Q: The target is a muconolactone isomerase domain-containing protein from Streptomyces.

Target sequence: MSQPPKTSVLAVFATTPHTTEDDIAKVVGAELAHVKELVDAGVIDRGYHRTDRRGAVLLVNAETTDAAKEILDDLPAVKAGVIELASIIPLVPLPLPQG

Starting nanobody, numbered sequentially: QVQLVESGGGSVQAGGSLRLSCAASGNTDIIYIMGWFRQAPGKEREGVAALSTILGSTYYADSVKGRFTVSLDNAKNTVYLQMNSLKPEDTALYYCAASSDYWIPITIDPSDYNYWGQGTQVTVSA

Predicted starting complex, target first:
Amino acid sequence: MSQPPKTSVLAVFATTPHTTEDDIAKVVGAELAHVKELVDAGVIDRGYHRTDRRGAVLLVNAETTDAAKEILDDLPAVKAGVIELASIIPLVPLPLPQG
Amino acid sequence: QVQLVESGGGSVQAGGSLRLSCAASGNTDIIYIMGWFRQAPGKEREGVAALSTILGSTYYADSVKGRFTVSLDNAKNTVYLQMNSLKPEDTALYYCAASSDYWIPITIDPSDYNYWGQGTQVTVSA
């Protein structure tokens, strides 16, 4: 019997317009602590720097985009208006051919 | 509330070596990248080397690759710049800098750094 595919959520962040390095410095300590809690809890699976602009991409273990947004809206950098969610995409695994 | 204090500058003949140190104090938990920059008289400040405090990865300007090595002692919150095979064109005021920007990859662009030391002079004579 097959199981339904596990849902993940890809969250694409960008720093907000006019965010300064001083704005970042004020929140980064709290942000790292909160992100660590989510990683330890298995909520955040992976994180990436963006090379197209300042920001991040997170892969979140959540059933729906609404559930992921509730988690991500609680991030200190989001609450402070330093970073914003630019895109949120629900995902299921894509089987890849093995070599 | 991060303070950076450089040391180890001085005068040396071409071909010589110097080791710079940068001690970080204050709220060092927010430091994500540490870098070395230099400014010669009449020139713009330029990046020399950088190190990620989390990943340990390094990045070097082309002009110093193979001659300079950046390293970190986490227990002392101190970054080092080992400068070998020094040339007269390496003469400059050398700055330690730090970035708390969690949302960028490693860089030697001075605009990405928000904490700066006062600098230590390196003079290389022919």
């Amino acid at each position: 019997m097959s199981q339904p595919p596990k849902t993940s959520v890809l969250a694409v962040f960008a720093t907000t317009p006019h965010t300064t390095e001083d704005d970042i410095a004020k929140v980064v300590g709290a942000e790292l602590a909160h992100v660590k809690e989510l990683v330890d809890a298995g909520v955040i699976d992976r994180g990436y720097h963006r090379t197209d602009r300042r920001g991040a991409v997170l892969l979140v273990n959540a059933e729906t985009t609404d559930a992921a947004k509730e988690i991500l809206d609680d991030l200190p950098a989001v609450k402070a208006g330093v970073i914003e969610l630019a895109s949120i995409i629900p995902l299921v695994p894509l089987p890849l051919p093995q070599g | 509330q991060v303070q950076l204090v450089e040391s180890g500058g001085g005068s040396v003949q071409a071909g010589g070596s110097l080791r710079l140190s940068c001690a970080a104090s204050g709220n060092t938990d927010i430091i994500y990248i540490m870098g070395w920059f230099r400014q010669a008289p009449g020139k713009e400040r330029e990046g020399v080397a950088a190190l990620s405090t989390i990943l340990g990865s390094t990045y070097y300007a082309d002009s110093v690759k193979g001659r300079f090595t950046v390293s970190l002692d986490n227990a002392k919150n101190t970054v080092y710049l080992q400068m070998n095979s020094l040339k007269p064109e390496d003469t400059a005021l050398y700055y330690c800098a730090a970035s708390s920007d969690y949302w960028i990859p490693i860089t030697i662009d001075p605009s990405d750094y928000n904490y700066w030391g006062q600098g230590t002079q390196v003079t290389v004579s022919a």

All structures and binding effects here are computed, not measured.

What does Tyr102Lys do in the binder's CDR3?

A: Computed binding goes down. Neither this mutant nor the starting nanobody has a reliable pose, so contacts cannot explain why.

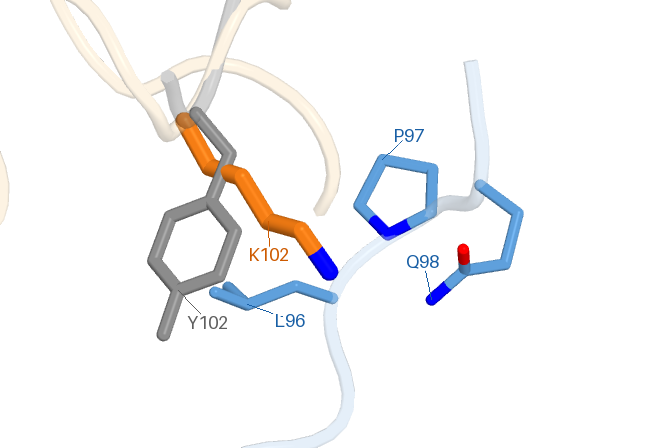
Tyr102Lys near target Leu96, Pro97 and Gln98, with the old binder overlaid on the new pose (old side chain gray, new orange, target blue). The close-ups each come from a single predicted structure, whose polar contacts are dashed; the description keeps to bonds found in a majority of the models.

Q: And Asp112Asn, also in CDR3?

A: The modelled interaction is essentially unchanged. Removing the negative charge leaves the pose uncertain, and the starting sequence remains the working design.

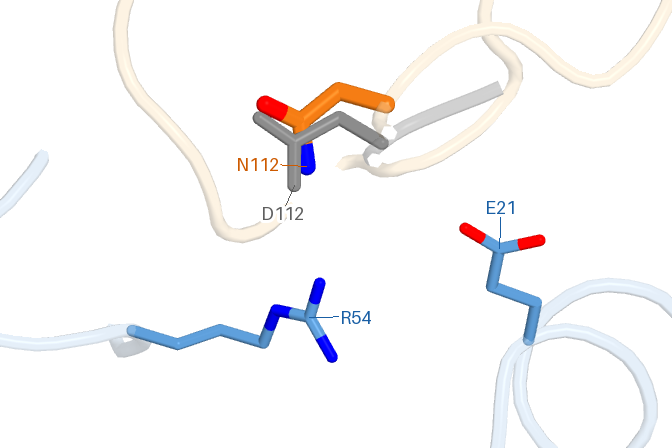
Asp112Asn with target Glu21 and Arg54.

Q: What about Tyr102Met/Trp103Phe?

A: The pair is expected to enhance affinity greatly, and this becomes the working design. A defined pose now emerges. Binder Met102 lies against the target's helical Val28, Glu31 and Leu32. Binder Phe103 nestles among target Thr15, Ile24, Arg54, Gly55 and Ile83, and its backbone hydrogen-bonds to that of Gly55. A flexible nonpolar chain and a smaller ring plausibly fit this largely hydrophobic surface better, though neither replacement can be credited alone.

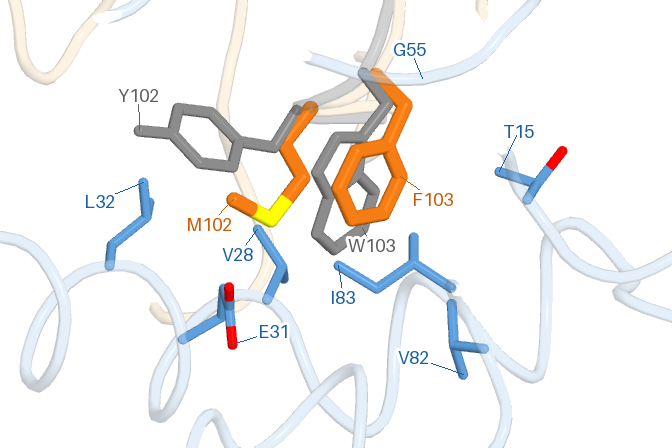
Tyr102Met/Trp103Phe with target Thr15, Val28, Glu31, Leu32, Gly55 and Ile83.

Q: How does Ile54Val/Phe103Val fare?

A: The modelled interaction gets much weaker. Binder Ile54, in CDR2, had rested on target Leu32, and Phe103 had occupied the site around target Ile24 and Ile83. With both shortened, no dependable pose remains. Lost nonpolar bulk is a likely cause, but the two effects cannot be separated.

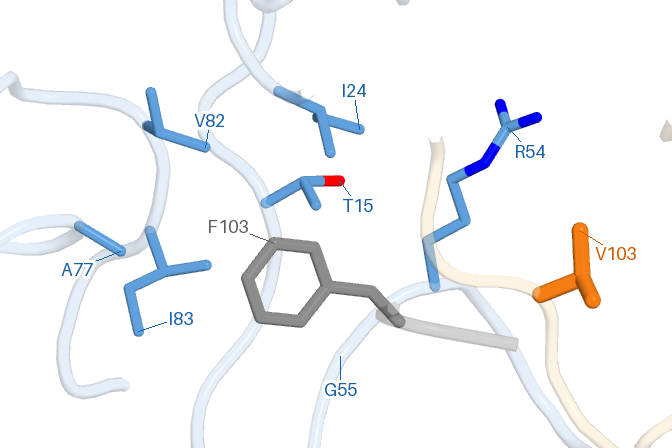
Phe103Val overlaid on the earlier pose, with target Thr15, Ile24, Gly55 and Ile83.

Q: What happens with Ile30Ala/Ser100Phe?

A: Computed binding stays about level, so the working design stands. In CDR1, Ala30 only grazes target Ala25 and Val28, where isoleucine had packed. In CDR3, Phe100 extends serine's contact with Ala25 to target Glu21 and Ile24, while binder Asp101 no longer sits near the like-charged Glu21. The gains may offset the loss.

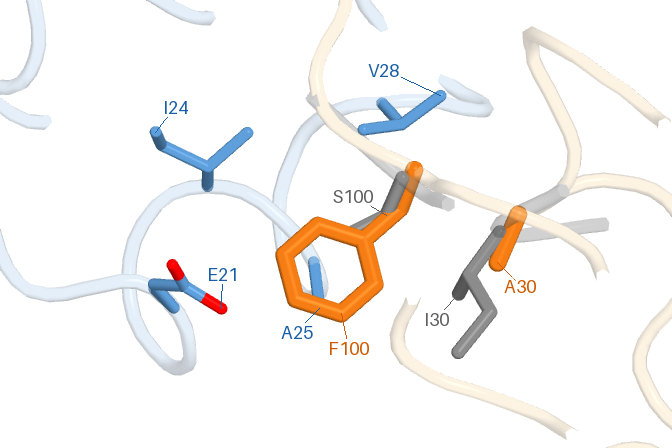
Ile30Ala/Ser100Phe with target Glu21, Ile24, Ala25 and Val28.

Q: And Met102Val?

A: It is computed to be unfavorable. Valine still meets target Val28 and Leu32 but no longer reaches Glu31. Methionine's longer, unbranched chain seems to cover this helix better.

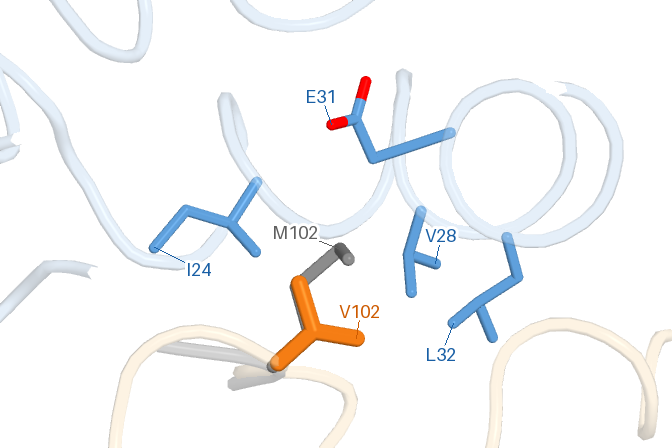
Met102Val with target Ile24, Val28, Glu31 and Leu32.

Q: What comes of Ser100Gly/Pro105Asp?

A: Computed binding drops sharply. Binder Ser100 had leaned on target Ala25, and Pro105 on target His49, but the mutant has no trustworthy pose. Adding glycine and removing proline could both loosen CDR3, and aspartate brings a charge to a packing position.

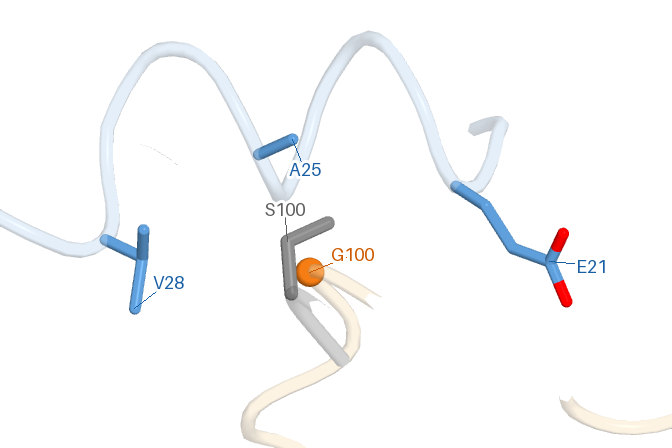
Ser100Gly with target Glu21, Ala25 and Val28.

Q: What does Pro105Gln do by itself?

A: This replacement is expected to reduce affinity. Glutamine still contacts target His49, yet binder Asn114 loses its hydrogen bond to target Glu21. That distant change suggests proline's rigid ring helps shape the loop.

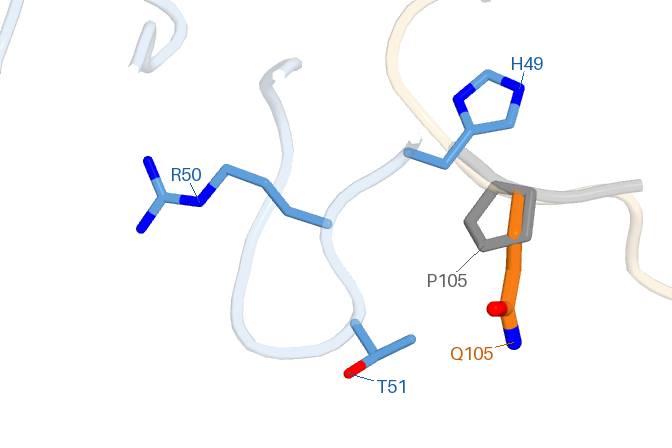
Pro105Gln with target His49, Arg50 and Thr51.

Q: And Pro105Phe?

A: The modelled interaction gets weaker. Phenylalanine also lies against target His49, but binder Ile104 loses its backbone hydrogen bond to that residue, and binder Ile54 leaves target Leu32. Target Glu21 loses its bond with binder Asn114 and gains a like-charged neighbor in binder Asp112. Contact with His49 apparently cannot substitute for proline's backbone constraint.

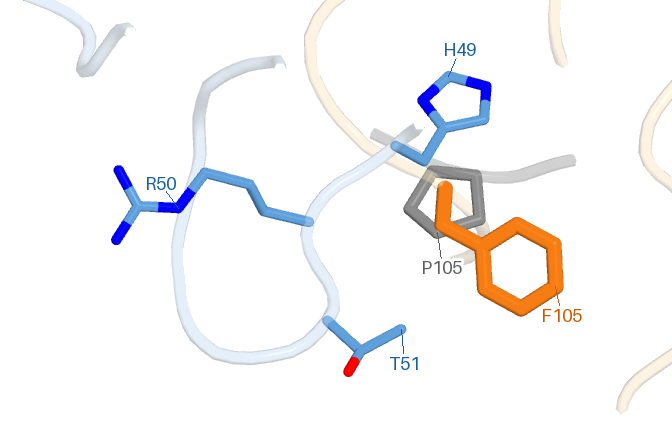
Pro105Phe with target His49, Arg50 and Thr51.

Q: How about Ile30Leu/Ser100Ala?

A: Together they are computed to be unfavorable. Binder Ala100 keeps serine's contact with target Ala25, while Leu30 retains Ala25 but loses target Val28. Isoleucine's branching may suit the helix better, although losing serine's hydroxyl could also matter.

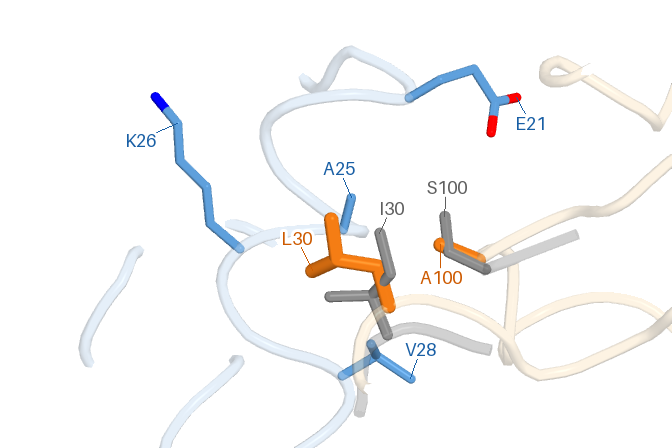
Ile30Leu/Ser100Ala with target Glu21, Ala25, Lys26 and Val28.

Q: What is the effect of Asp101Ser/Pro105Val?

A: A large reduction in affinity is expected. Binder Asp101 had formed a salt bridge with target Arg54, despite sitting near the negative Glu21, and Pro105 had rested on target His49. Serine cannot pair charges and valine lacks proline's ring, so either could underlie the loss of a reliable pose.

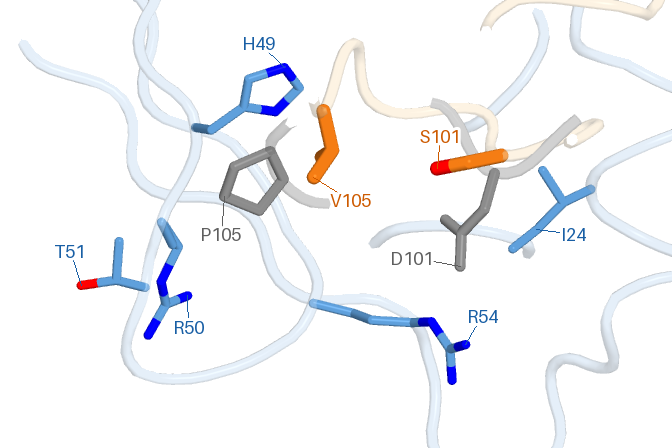
Asp101Ser/Pro105Val overlaid on the earlier pose, with target Ile24, His49, Thr51 and Arg54.

Q: What about Leu55Gly in the binder's CDR2?

A: Computed binding goes up, making this the working design. Neither leucine nor glycine touches the target consistently, so contacts do not explain the gain. Glycine might let the loop settle more easily.

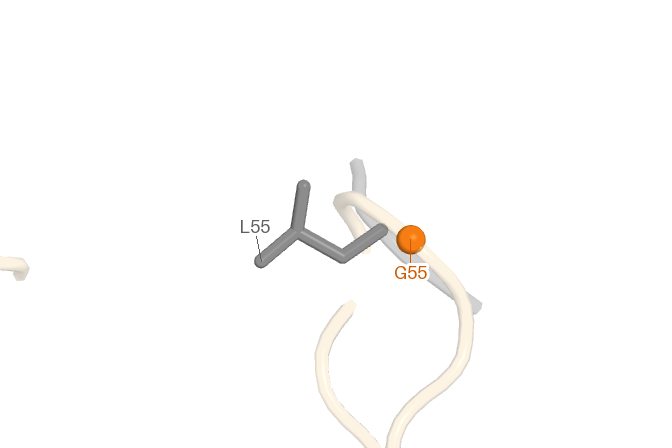
Leu55Gly, with no target residue close enough to draw.

Q: How does Phe103Leu compare?

A: It is computed to be strongly unfavorable. Leucine keeps the contacts with target Thr15, Ile24, Gly55 and Ile83, including the backbone hydrogen bond, while binder Met102 slips off target Leu32. These changes hardly explain so large a drop. Perhaps the flat aromatic ring fills the site more fully and positions its neighbor.

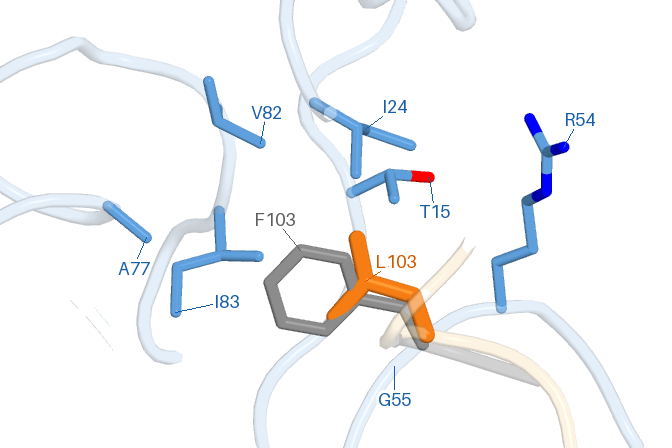
Phe103Leu with target Thr15, Ile24, Gly55 and Ile83.

Q: And Ser111Leu, in CDR3?

A: Expected affinity is about the same, and the replacement is not kept. Both side chains merely brush target Glu21, so the added hydrophobic bulk probably has little to bury against.

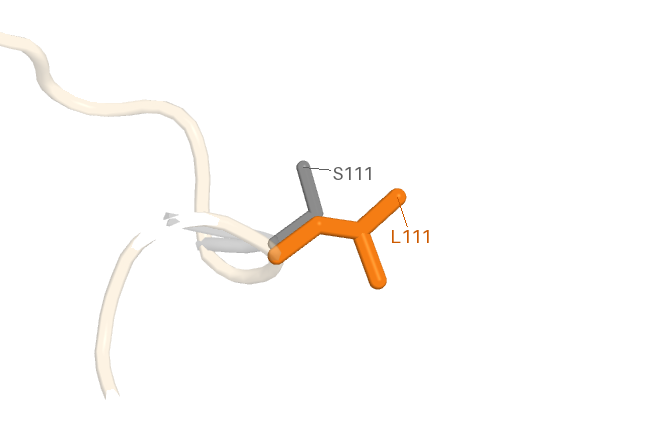
Ser111Leu, with no target residue near enough to show.

Q: What does Phe103Glu do?

A: The modelled interaction becomes far weaker. Phenylalanine's contacts around target Ile24 and Ile83 give way to an uncertain pose. Burying a carboxylate among such nonpolar side chains would likely be costly.

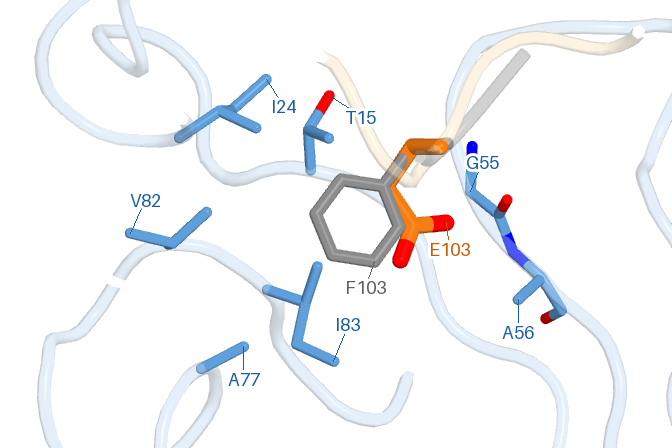
Phe103Glu overlaid on the earlier pose, with target Thr15, Ile24, Val82 and Ile83.

Q: What about Asp101Gly/Ile104Ser?

A: Computed binding goes down steeply. Both binder residues had engaged target Arg54, Asp101 through its salt bridge and Ile104 through packing, and Ile104's backbone had hydrogen-bonded to target His49. The mutant has no convincing pose, plausibly because it removes both charge and bulk beside the arginine.

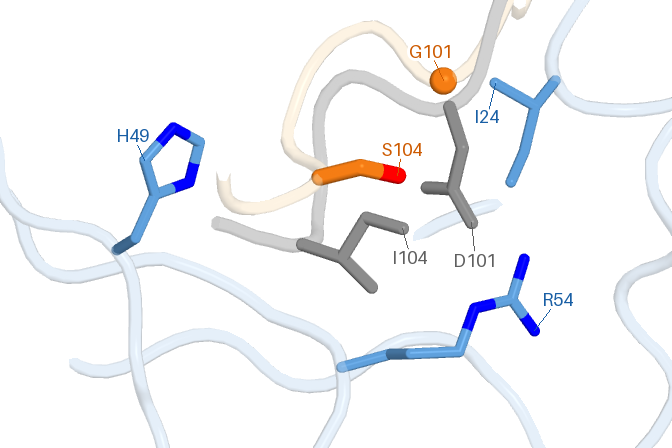
Asp101Gly/Ile104Ser overlaid on the earlier pose, with target Ile24, His49 and Arg54.

Q: And Ser52Asn, in CDR2?

A: It is computed to be favorable and joins the working design. Serine had no steady contact, whereas the longer asparagine just reaches target His49. So light a touch explains little, and the amide may instead help organize the loop.

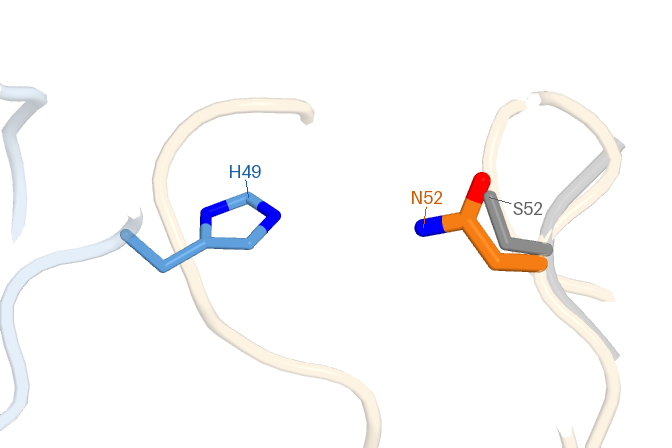
Ser52Asn with target His49.

Q: Which design comes out best overall?

A: The one carrying Ser52Asn/Leu55Gly/Tyr102Met/Trp103Phe. Its predicted binding is far stronger than the starting nanobody's, though confidence in its interface is only moderate.

Final sequence: QVQLVESGGGSVQAGGSLRLSCAASGNTDIIYIMGWFRQAPGKEREGVAALNTIGGSTYYADSVKGRFTVSLDNAKNTVYLQMNSLKPEDTALYYCAASSDMFIPITIDPSDYNYWGQGTQVTVSA

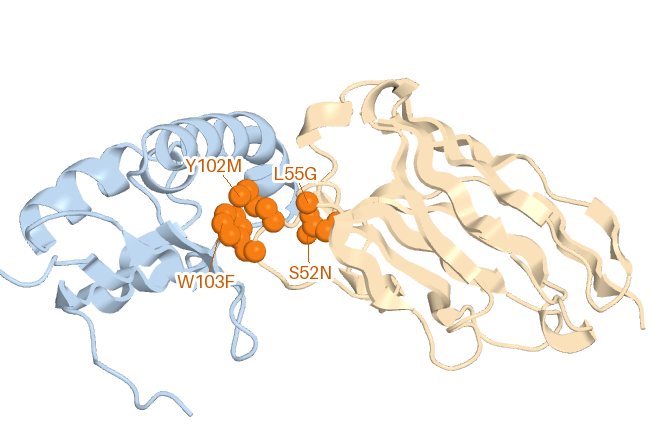
The whole final complex, with the target pale blue, the binder pale orange and side chains that differ from the start as orange spheres.

Q: What does this target want from a binder?

A: The predictions favor an interface centered on CDR3. Binder position 103 prefers phenylalanine, set among target Thr15, Ile24 and Ile83 with a backbone hydrogen bond to target Gly55. Position 102 suits a long, flexible nonpolar chain such as methionine across target Val28, Glu31 and Leu32. Proline at 105, against target His49, appears to hold the loop in shape. Binder Asp101 and Ile104 supply charge and packing at target Arg54, though the evidence for keeping them comes from paired replacements.

Around this core, binder Ile30 meets target Val28, Ser100 meets target Ala25, and Ile54 meets target Leu32. Binder Tyr32 lies against target Leu32 and His49, hydrogen-bonding to the latter. In CDR2, asparagine at 52 and glycine at 55 are favored despite little direct contact.

The predictions argue against leucine or a negative charge at 103, shortening 102 to valine, replacing Pro105, or stripping away the side chains that engage target Arg54.